# Designing a minibinder for a GNAT family N-acetyltransferase

The target is a GNAT family N-acetyltransferase, or possibly one domain of it. Its binding site spans helices, strands and loops, with a mix of hydrophobic and charged side chains.

Target sequence: MEWIFKSFDELTNEELYAVLKLRFEVFVIEQECLEIDPDDKDQKCMHLILEDDGKIIGCARILPPNLSYDEPSIGRIVLDKTYRGKGLGREIVQKCIDFIHNIMKIQKIRISGQAYLLDFYKSFGFVVTKGPYFEDKIPHYQMLLS

Starting binder, a helical protein of 78 residues: QDDEDDELFDFFNTDGLSAASPEDREEFLELQESHYEEFLRMLKEGGPSDEEAYREVVAEWLKRAMPRYRAFMRRVQQ

Computed backbone of the complex, before any changes:
């Protein structure tokens, strides 16, 4: 497996298409999020891509400071369903945190996480700061890692 | 290490219902809708006036809901 960080402008057309397709399959079809998934923030993000044998099987985006929050953020985390149950979702989050800490040199990270995953995010050290509130009929908490 | 939290994360961040029967998919969506409606009802009926008390009420509500989501996840994944 290969872990790749690319800015939006570094993504090939094929990579961008595969990322958006995977996000569509998970967020729009599976979770019935009826809002437009591409939100014009992707162009300003660093993208994490997980490849296995040339196939994109996971992704996430890292939002810079002052885009959604004063702090950088992580979102749009998706994994191919056939790669479920291998701890890769945890690795995606940790890789994003490491990038923000070690490459961007920023300590604080703010997210909007699904409330069902509260204990998962707490295991990284995230603390609830706001919520709950609903996004697409799914309860969320805003959380901060300091 | 809590493997169940990892499995929940992967379920909600994958196309986890793609293998579900139409009946199981319908049940999952109904469960989500019932949780959302309960949340809206709590807000309309004069939810707690301070943020900490509000968070405690919703946290207790989620504690009741999570076993149902975990049971559903296990059934769909075989």
């Amino acid at each position: 497996m290969e872990w790749i960080f690319k800015s939006f402008d570094e993504l090939t057309n094929e990579e961008l298409y595969a990322v958006l397709k995977l996000r569509f399959e998970v967020f729009v079809i599976e979770q019935e999020c009826l809002e437009i998934d591409p939100d014009d923030k992707d162009q300003k993000c660093m993208h994490l891509i997980l490849e296995d044998d040339g196939k994109i099987i996971g992704c996430a985006r890292i939002l810079p400071p002052n885009l959604s929050y004063d702090e950088p953020s992580i979102g749009r985390i998706v994994l191919d369903k056939t790669y479920r149950g291998k701890g890769l979702g945890r690795e995606i989050v940790q890789k994003c945190i490491d990038f923000i800490h070690n490459i961007m040199k920023i300590q604080k990270i703010r997210i909007s996480g699904q409330a069902y995953l509260l204990d998962f995010y707490k295991s990284f050290g995230f603390v609830v700061t706001k919520g709950p509130y609903f996004e697409d009929k799914i309860p969320h908490y805003q959380m901060l890692l300091s | 290490q809590d493997d169940e939290d990892d499995e929940l994360f992967d379920f909600f961040n994958t196309d986890g219902l793609s293998a579900a029967s139409p009946e199981d998919r319908e049940e999952f969506l109904e469960l989500q809708e019932s949780h959302y409606e309960e949340f809206l009802r709590m807000l309309k009926e004069g939810g707690p006036s301070d943020e900490e008390a509000y968070r405690e009420v919703v946290a207790e509500w989620l504690k009741r809901a999570m076993p149902r989501y975990r049971a559903f996840m296990r059934r769909v994944q075989q």

All structures and effects on binding here are computed predictions, and none has been measured. Each variant mutates the binder and is compared with the baseline, the best design so far.

## Glycine in place of Asp15

Binder Asp15, in helix 2, rests against target Lys81. Should this variant be considered a downgrade?

Result: No, it is predicted to be a lateral move, and the baseline stays. The Gly15 backbone hydrogen-bonds to target Arg84, perhaps offsetting lost contacts with Lys81.

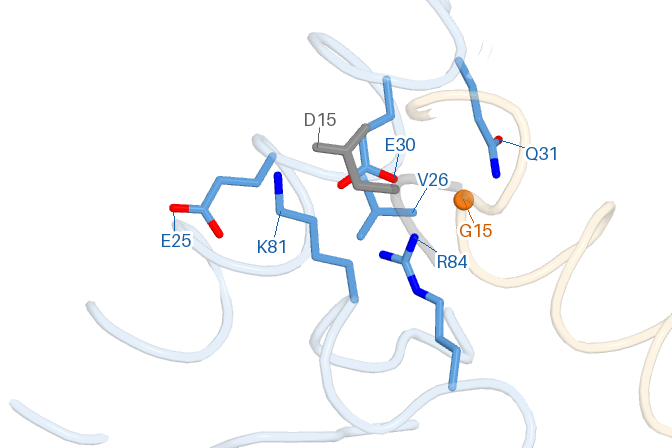
Glycine in place of Asp15, with the old residue gray, the new one orange and target residues, including Lys81 and Arg84, blue. The close-ups each come from a single predicted structure, whose polar contacts are dashed; the text follows the consensus of the predictions, so the two can differ.

## Histidine in place of Asn13, serine of Thr14, tyrosine of Leu29, glutamine of Arg55

Binder Asn13 ends helix 1 with a backbone hydrogen bond to target Leu79, and loop residue Thr14 touches target Leu79, Lys81 and Arg84. Leu29 in helix 3 meets target Glu32, and Arg55 in helix 4 bonds to target Thr129. Briefly: these mutations and binding?

Result: They improve predicted binding and become the baseline. His13 keeps the backbone bond and adds contact with target Ile77, while Ser14 lets go of target Lys81. Tyr29 hydrogen-bonds to target Glu32, and Gln55 to the backbone of target Gly131. The added packing and bonding may both help.

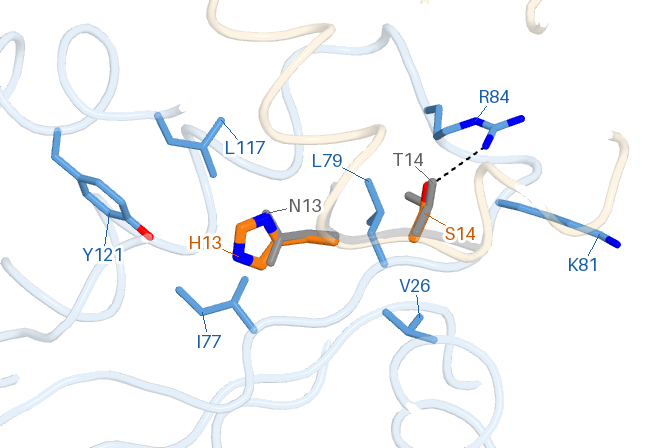
Histidine in place of Asn13 and serine in place of Thr14, near target Ile77, Leu79 and Arg84.

## Leucine in place of Phe12 and Gln32, glutamate of Gln77

Binder Phe12, in helix 1, lies against target Tyr116 and Leu117. Gln32 in helix 3 grazes target Lys137 and Ile138, and Gln77 in helix 4 has no lasting contact. Can I order this variant without worrying about losing binding?

Result: Yes, binding is expected to improve, and the mutations are kept. Leu12 retains target Leu117, Leu32 meets target Tyr116 and Lys137, and Glu77 stays free. Binder His35 gains a hydrogen bond to target Tyr116, so better coverage of that ring by helix 3 may explain the gain.

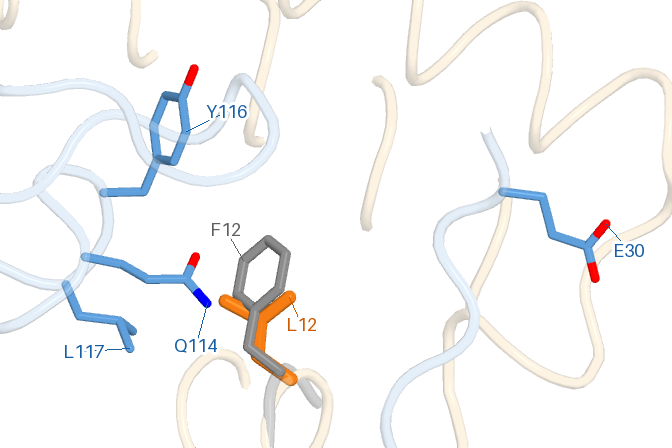
Leucine in place of Phe12, near target Tyr116 and Leu117.

## Glutamate in place of Asp6, tyrosine of Phe9, asparagine of Gln55

In helix 1, binder Asp6 forms a salt bridge with target Arg90, and Phe9 sits among target Ile77, Gly89, Val93, Leu117, Phe120 and Tyr121. Gln55 lightly brushes target Val128 and Gly131. Is this variant a downgrade?

Result: Yes, a large predicted downgrade, with no reliable placement of the binder. Burying a tyrosine hydroxyl in a hydrophobic pocket is a plausible cause, though the other mutations may contribute.

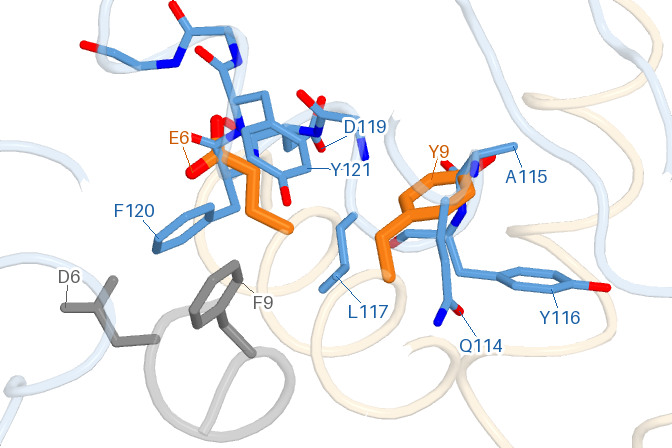
Tyrosine in place of Phe9 and glutamate in place of Asp6, overlaid on the earlier pose, with target Leu117, Phe120 and Tyr121.

## Isoleucine in place of Leu8, glutamine of Asp10, phenylalanine of Tyr29

In helix 1, binder Leu8 touches target Leu117, while Asp10 meets target Leu79 and Arg84 and hydrogen-bonds to the backbone of Gly85 and Gly89. Binder Tyr29 skims target Ile29 and Glu30. Briefly: what happens to binding?

Result: Predicted binding is severely impaired, and no dependable complex emerges. A short carboxylate suits backbone NH groups, so the longer, neutral Gln10 may fit the target's glycines poorly.

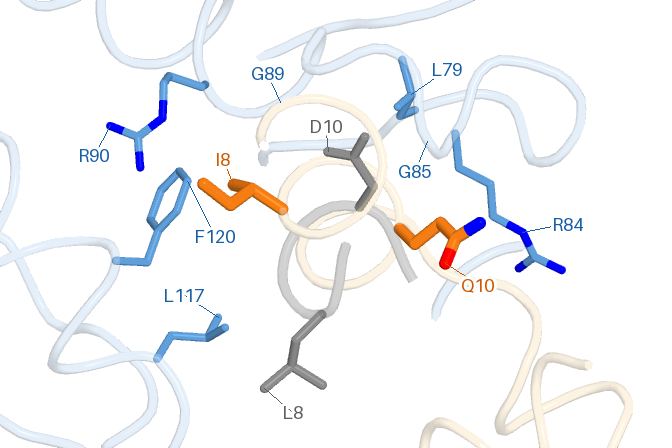
Glutamine in place of Asp10 and isoleucine in place of Leu8, overlaid on the earlier pose, with target Gly85, Gly89 and Leu117.

## Leucine in place of Asp10, glutamate of Arg25, methionine of Leu32

Binder Asp10 bonds to those same glycines, Arg25 in helix 3 has no regular partner, and Leu32 touches target Tyr116 and Lys137. Can I order this without risking binding?

Result: No, predicted binding drops sharply, and the binder's position becomes uncertain. Leucine's side chain cannot make Asp10's hydrogen bonds, a likely but unproven cause.

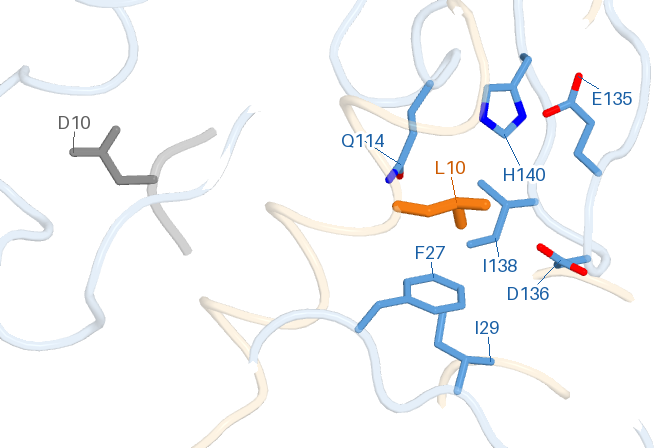
Leucine in place of Asp10, overlaid on the earlier pose, with target Phe27, Gln114 and Ile138.

## Leucine in place of Gln1, tyrosine of Leu8, aspartate of Glu33

Binder Gln1 is free at the chain's tip, Leu8 touches target Leu117, and Glu33 in helix 3 forms a salt bridge with target Lys137. Should we count this as a downgrade?

Result: Yes, a large one in the prediction, which gives no trustworthy arrangement. Tyr8 may crowd the interface, or the shorter Asp33 may miss its partner.

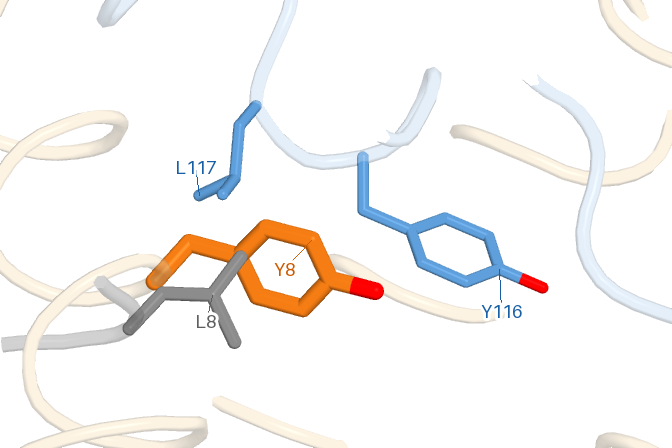
Tyrosine in place of Leu8, with target Tyr116 and Leu117.

## Glutamate in place of Gln1, glycine of Asp15, glutamine of Arg25, phenylalanine of Leu62

Binder Gln1 and Arg25 lack stable contacts, and Asp15 now has a salt bridge to target Lys81. Leu62 in helix 4 nestles against target Ala115, Leu118 and Tyr141. Briefly: this set and binding?

Result: It greatly impairs modelled binding. Gly15 gives up the salt bridge, Phe62 contacts target Ala115 and Tyr116, and binder His35 loses its hold on Tyr116. Gly15 is harmless in the starting design, which casts suspicion on the bulky Phe62, although the salt bridge may matter by now.

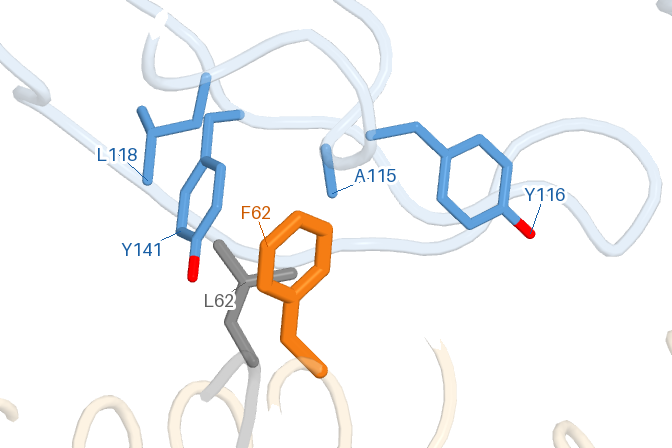
Phenylalanine in place of Leu62, near target Ala115, Tyr116, Leu118 and Tyr141.

## Methionine in place of Tyr69

Binder Tyr69, in helix 4, leans on target Tyr116. Can I order this mutation without fear of losing binding?

Result: Yes, predicted binding improves, and Met69 joins the baseline. It still touches target Tyr116, which binder Leu8 now reaches too, although a few contacts elsewhere lapse. A flexible nonpolar chain may let its neighbours settle around the ring more easily.

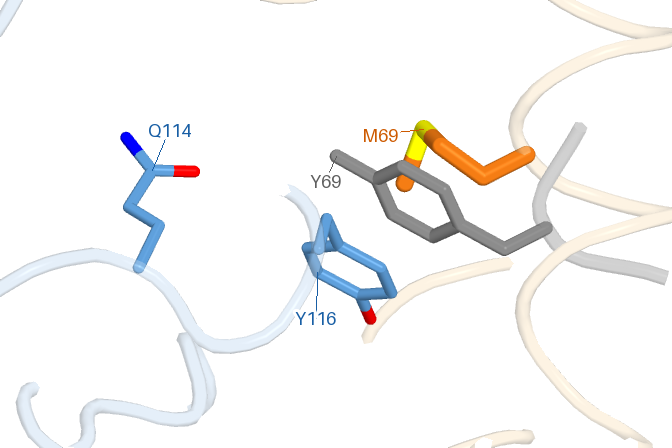
Methionine in place of Tyr69, near target Gln114 and Tyr116.

## Methionine in place of Phe9, glutamate of Asp15, valine of Leu62

Binder Phe9 fills the hydrophobic pocket, Asp15 bonds to target Lys81 near the acidic Glu25 and Asp80, and Leu62 touches target Ala115 and Leu118. Is this a downgrade from the baseline?

Result: Yes, a large computed downgrade, without a credible bound position. Met9 lacks the flat ring, and Val62 is shorter and less suited to a helix, so either could loosen the packing.

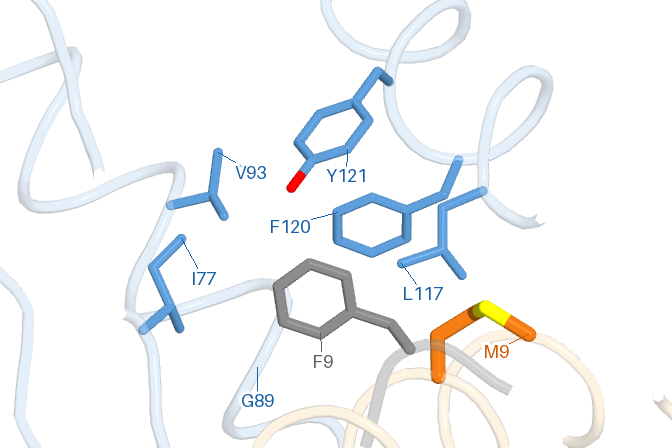
Methionine in place of Phe9, overlaid on the earlier pose, with target Val93, Phe120 and Tyr121.

## Tryptophan in place of Ser14, asparagine of Ser18, glutamine of Tyr54, phenylalanine of Trp61

Binder Ser14 touches target Lys81 and Arg84, and Ser18 in helix 2 hydrogen-bonds to target Glu30. In helix 4, Tyr54 meets target Pro132, and Trp61 covers target Phe134 and Pro139. Briefly: the effect on binding?

Result: Predicted binding is much worse. Trp14 only grazes target Val26, Asn18 loses the Glu30 hydrogen bonds, and Phe61 loses Phe134, while Gln54 keeps Pro132. These losses probably add up.

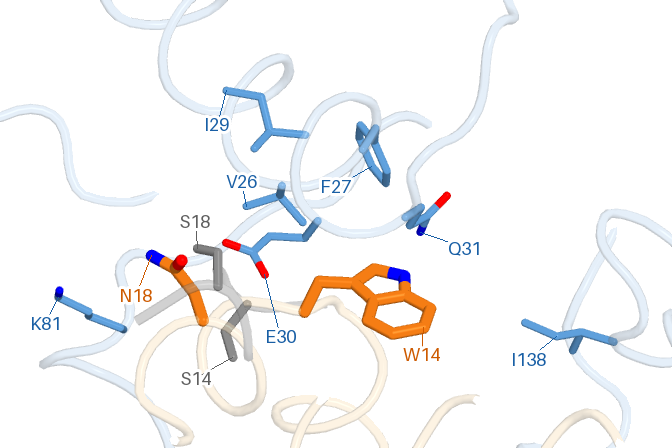
Tryptophan in place of Ser14 and asparagine in place of Ser18, near target Val26, Glu30 and Lys81.

## Alanine in place of Gly16 and Val58, lysine of Tyr36

Binder Gly16, in helix 2, bonds through its backbone to target Glu30. Tyr36 in helix 3 touches target Phe134, and Val58 in helix 4 meets target Pro132 and Tyr141. Can I order these and keep binding?

Result: Yes, binding is predicted to improve, and this becomes the baseline. Those contacts persist, and Ala16 also reaches target Arg84. Binder Asp15 regains its salt bridge and Tyr29 bonds to target Glu30 and Glu32, though binder Glu33 loses its bridge. Ala16 may steady its helix, but its share of the gain is unknown.

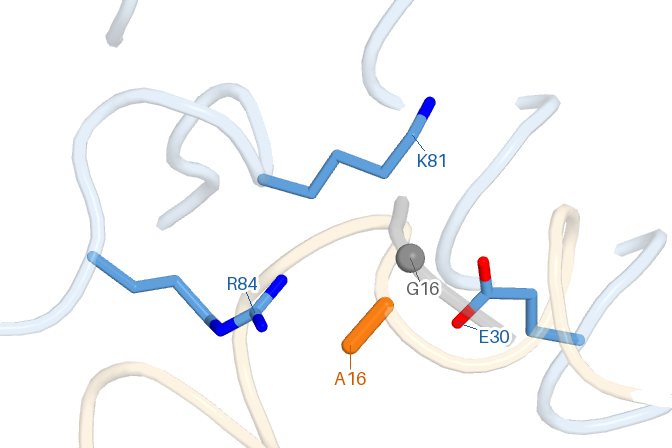
Alanine in place of Gly16, near target Glu30, Lys81 and Arg84.

## Arginine in place of Asp2, glutamine of Glu33, phenylalanine of Tyr54

Binder Asp2, in helix 1, and Glu33 have no consistent partners, and Tyr54 now just brushes target Gly131 and Pro132. Does this variant count as a downgrade?

Result: No, it is essentially a lateral move in the prediction, and is not kept. Phe54 settles against target Pro132, but Arg2 approaches the like-charged target Arg90 and binder Tyr29 loses hydrogen bonds. The effects may cancel.

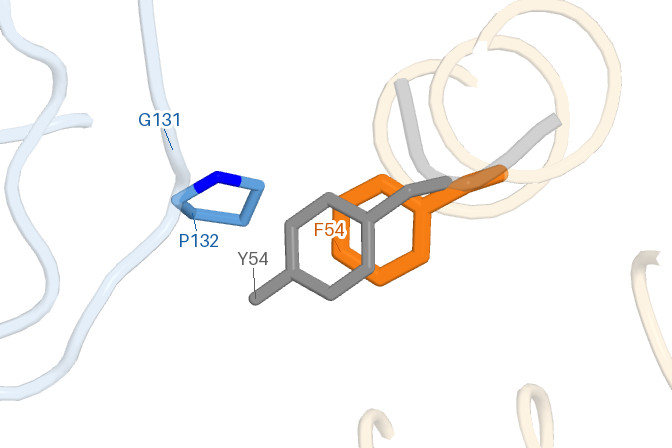
Phenylalanine in place of Tyr54, near target Gly131 and Pro132.

## Methionine in place of Phe9, phenylalanine of Leu12, isoleucine of Lys36

Binder Phe9 occupies its pocket, Leu12 contacts target Gln31, Tyr116 and Leu117, and Lys36 lies along target Phe134. Briefly: this variant and binding?

Result: Computed binding falls steeply, leaving the binding mode unresolved. Met9 is again suspect, and Ile36 may contribute. Phe12 seems less likely to blame, since the starting design accommodates it.

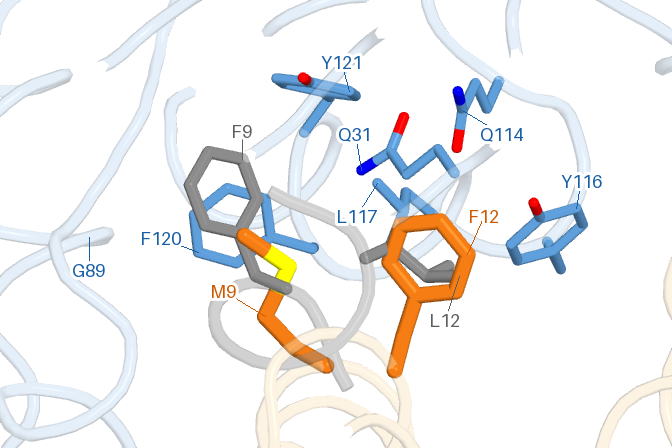
Methionine in place of Phe9 and phenylalanine in place of Leu12, with target Tyr116, Leu117 and Phe120.

## Lysine in place of Asp10, glutamate of Leu12, histidine of Tyr54

Binder Asp10 bonds to target Gly85 and Gly89, Leu12 rests on target Tyr116 and Leu117, and Tyr54 skims target Pro132. Can I order this without losing binding?

Result: No, a large drop is predicted, with no convincing fit to the target. Lys10 would bring positive charge toward target Arg84, and Glu12 would put charge on a hydrophobic surface. Either could be responsible.

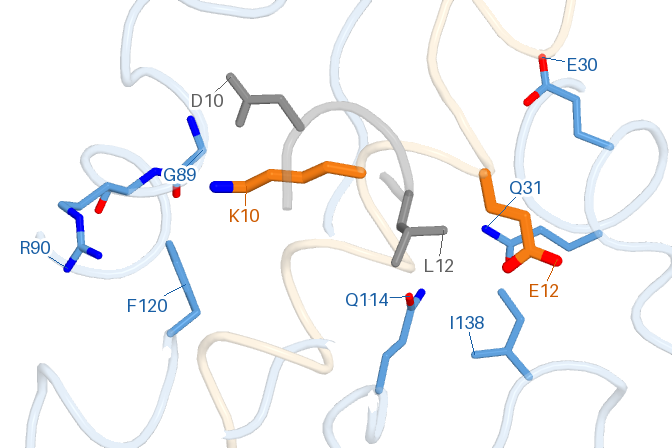
Lysine in place of Asp10 and glutamate in place of Leu12, overlaid on the earlier pose, with target Gln31, Gly89 and Arg90.

## Phenylalanine in place of Lys36

Binder Lys36 lies against target Phe134. Should this variant be considered a downgrade?

Result: Yes, a large predicted downgrade, and the binder cannot be placed reliably. Earlier baselines tolerate tyrosine here, so ring size alone is a poor explanation, and the contacts offer no other.

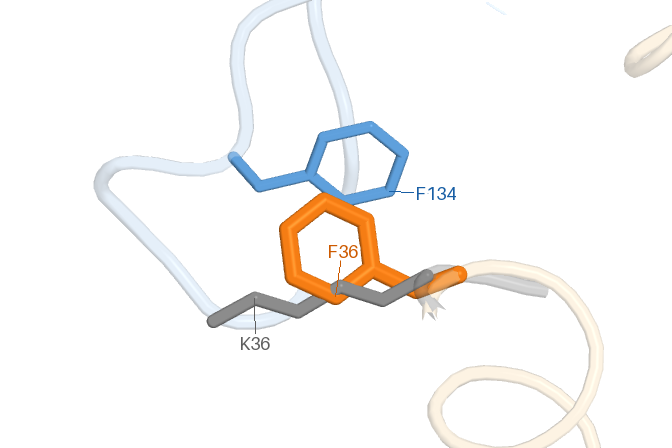
Phenylalanine in place of Lys36, overlaid on the earlier pose, with target Phe134.

## What this target wants from a binder

The best design is: QDDEDDELFDFLHSDALSAASPEDREEFYELLESHKEEFLRMLKEGGPSDEEAYQEVAAEWLKRAMPRMRAFMRRVEQ

It carries Leu12, His13, Ser14, Ala16, Tyr29, Leu32, Lys36, Gln55, Ala58, Met69 and Glu77. Its predicted binding is far better than the starting design's, and its interface is modelled with confidence.

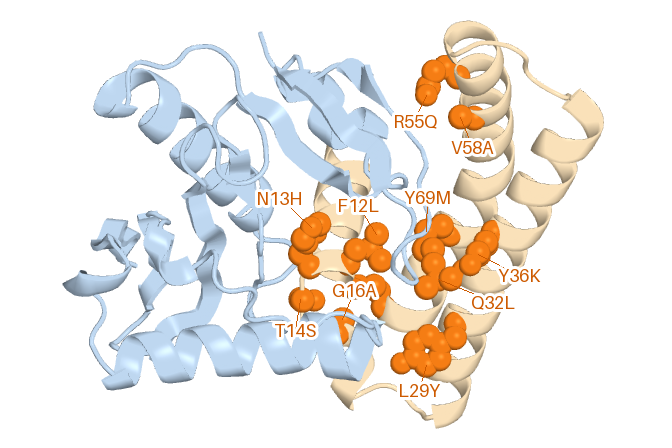
The final complex, with the target pale blue, the binder pale orange and side chains that differ from the start as orange spheres.

The predictions favor a first helix with Phe9 in the hydrophobic pocket and Asp10 bonded to the backbone of target Gly85 and Gly89. Every variant replacing either fares far worse, though always alongside other mutations. Next come binder His13, against target Ile77, and the small Ser14, Ala16 and Ser18, along target Lys81, Arg84 and Glu30.

Around target Tyr116, they favor nonpolar, nonaromatic side chains: leucine at binder positions 8, 12, 32 and 62, and methionine at 69, the only gain traced to a single mutation. Binder Phe39, Ala58 and Trp61 cover the target surface around Pro132 and Phe134.

The predictions argue most directly against phenylalanine in place of binder Lys36. With less certainty, they also discourage large rings at binder positions 8, 14 and 62, a charge at 12, and any replacement of Phe9 or Asp10.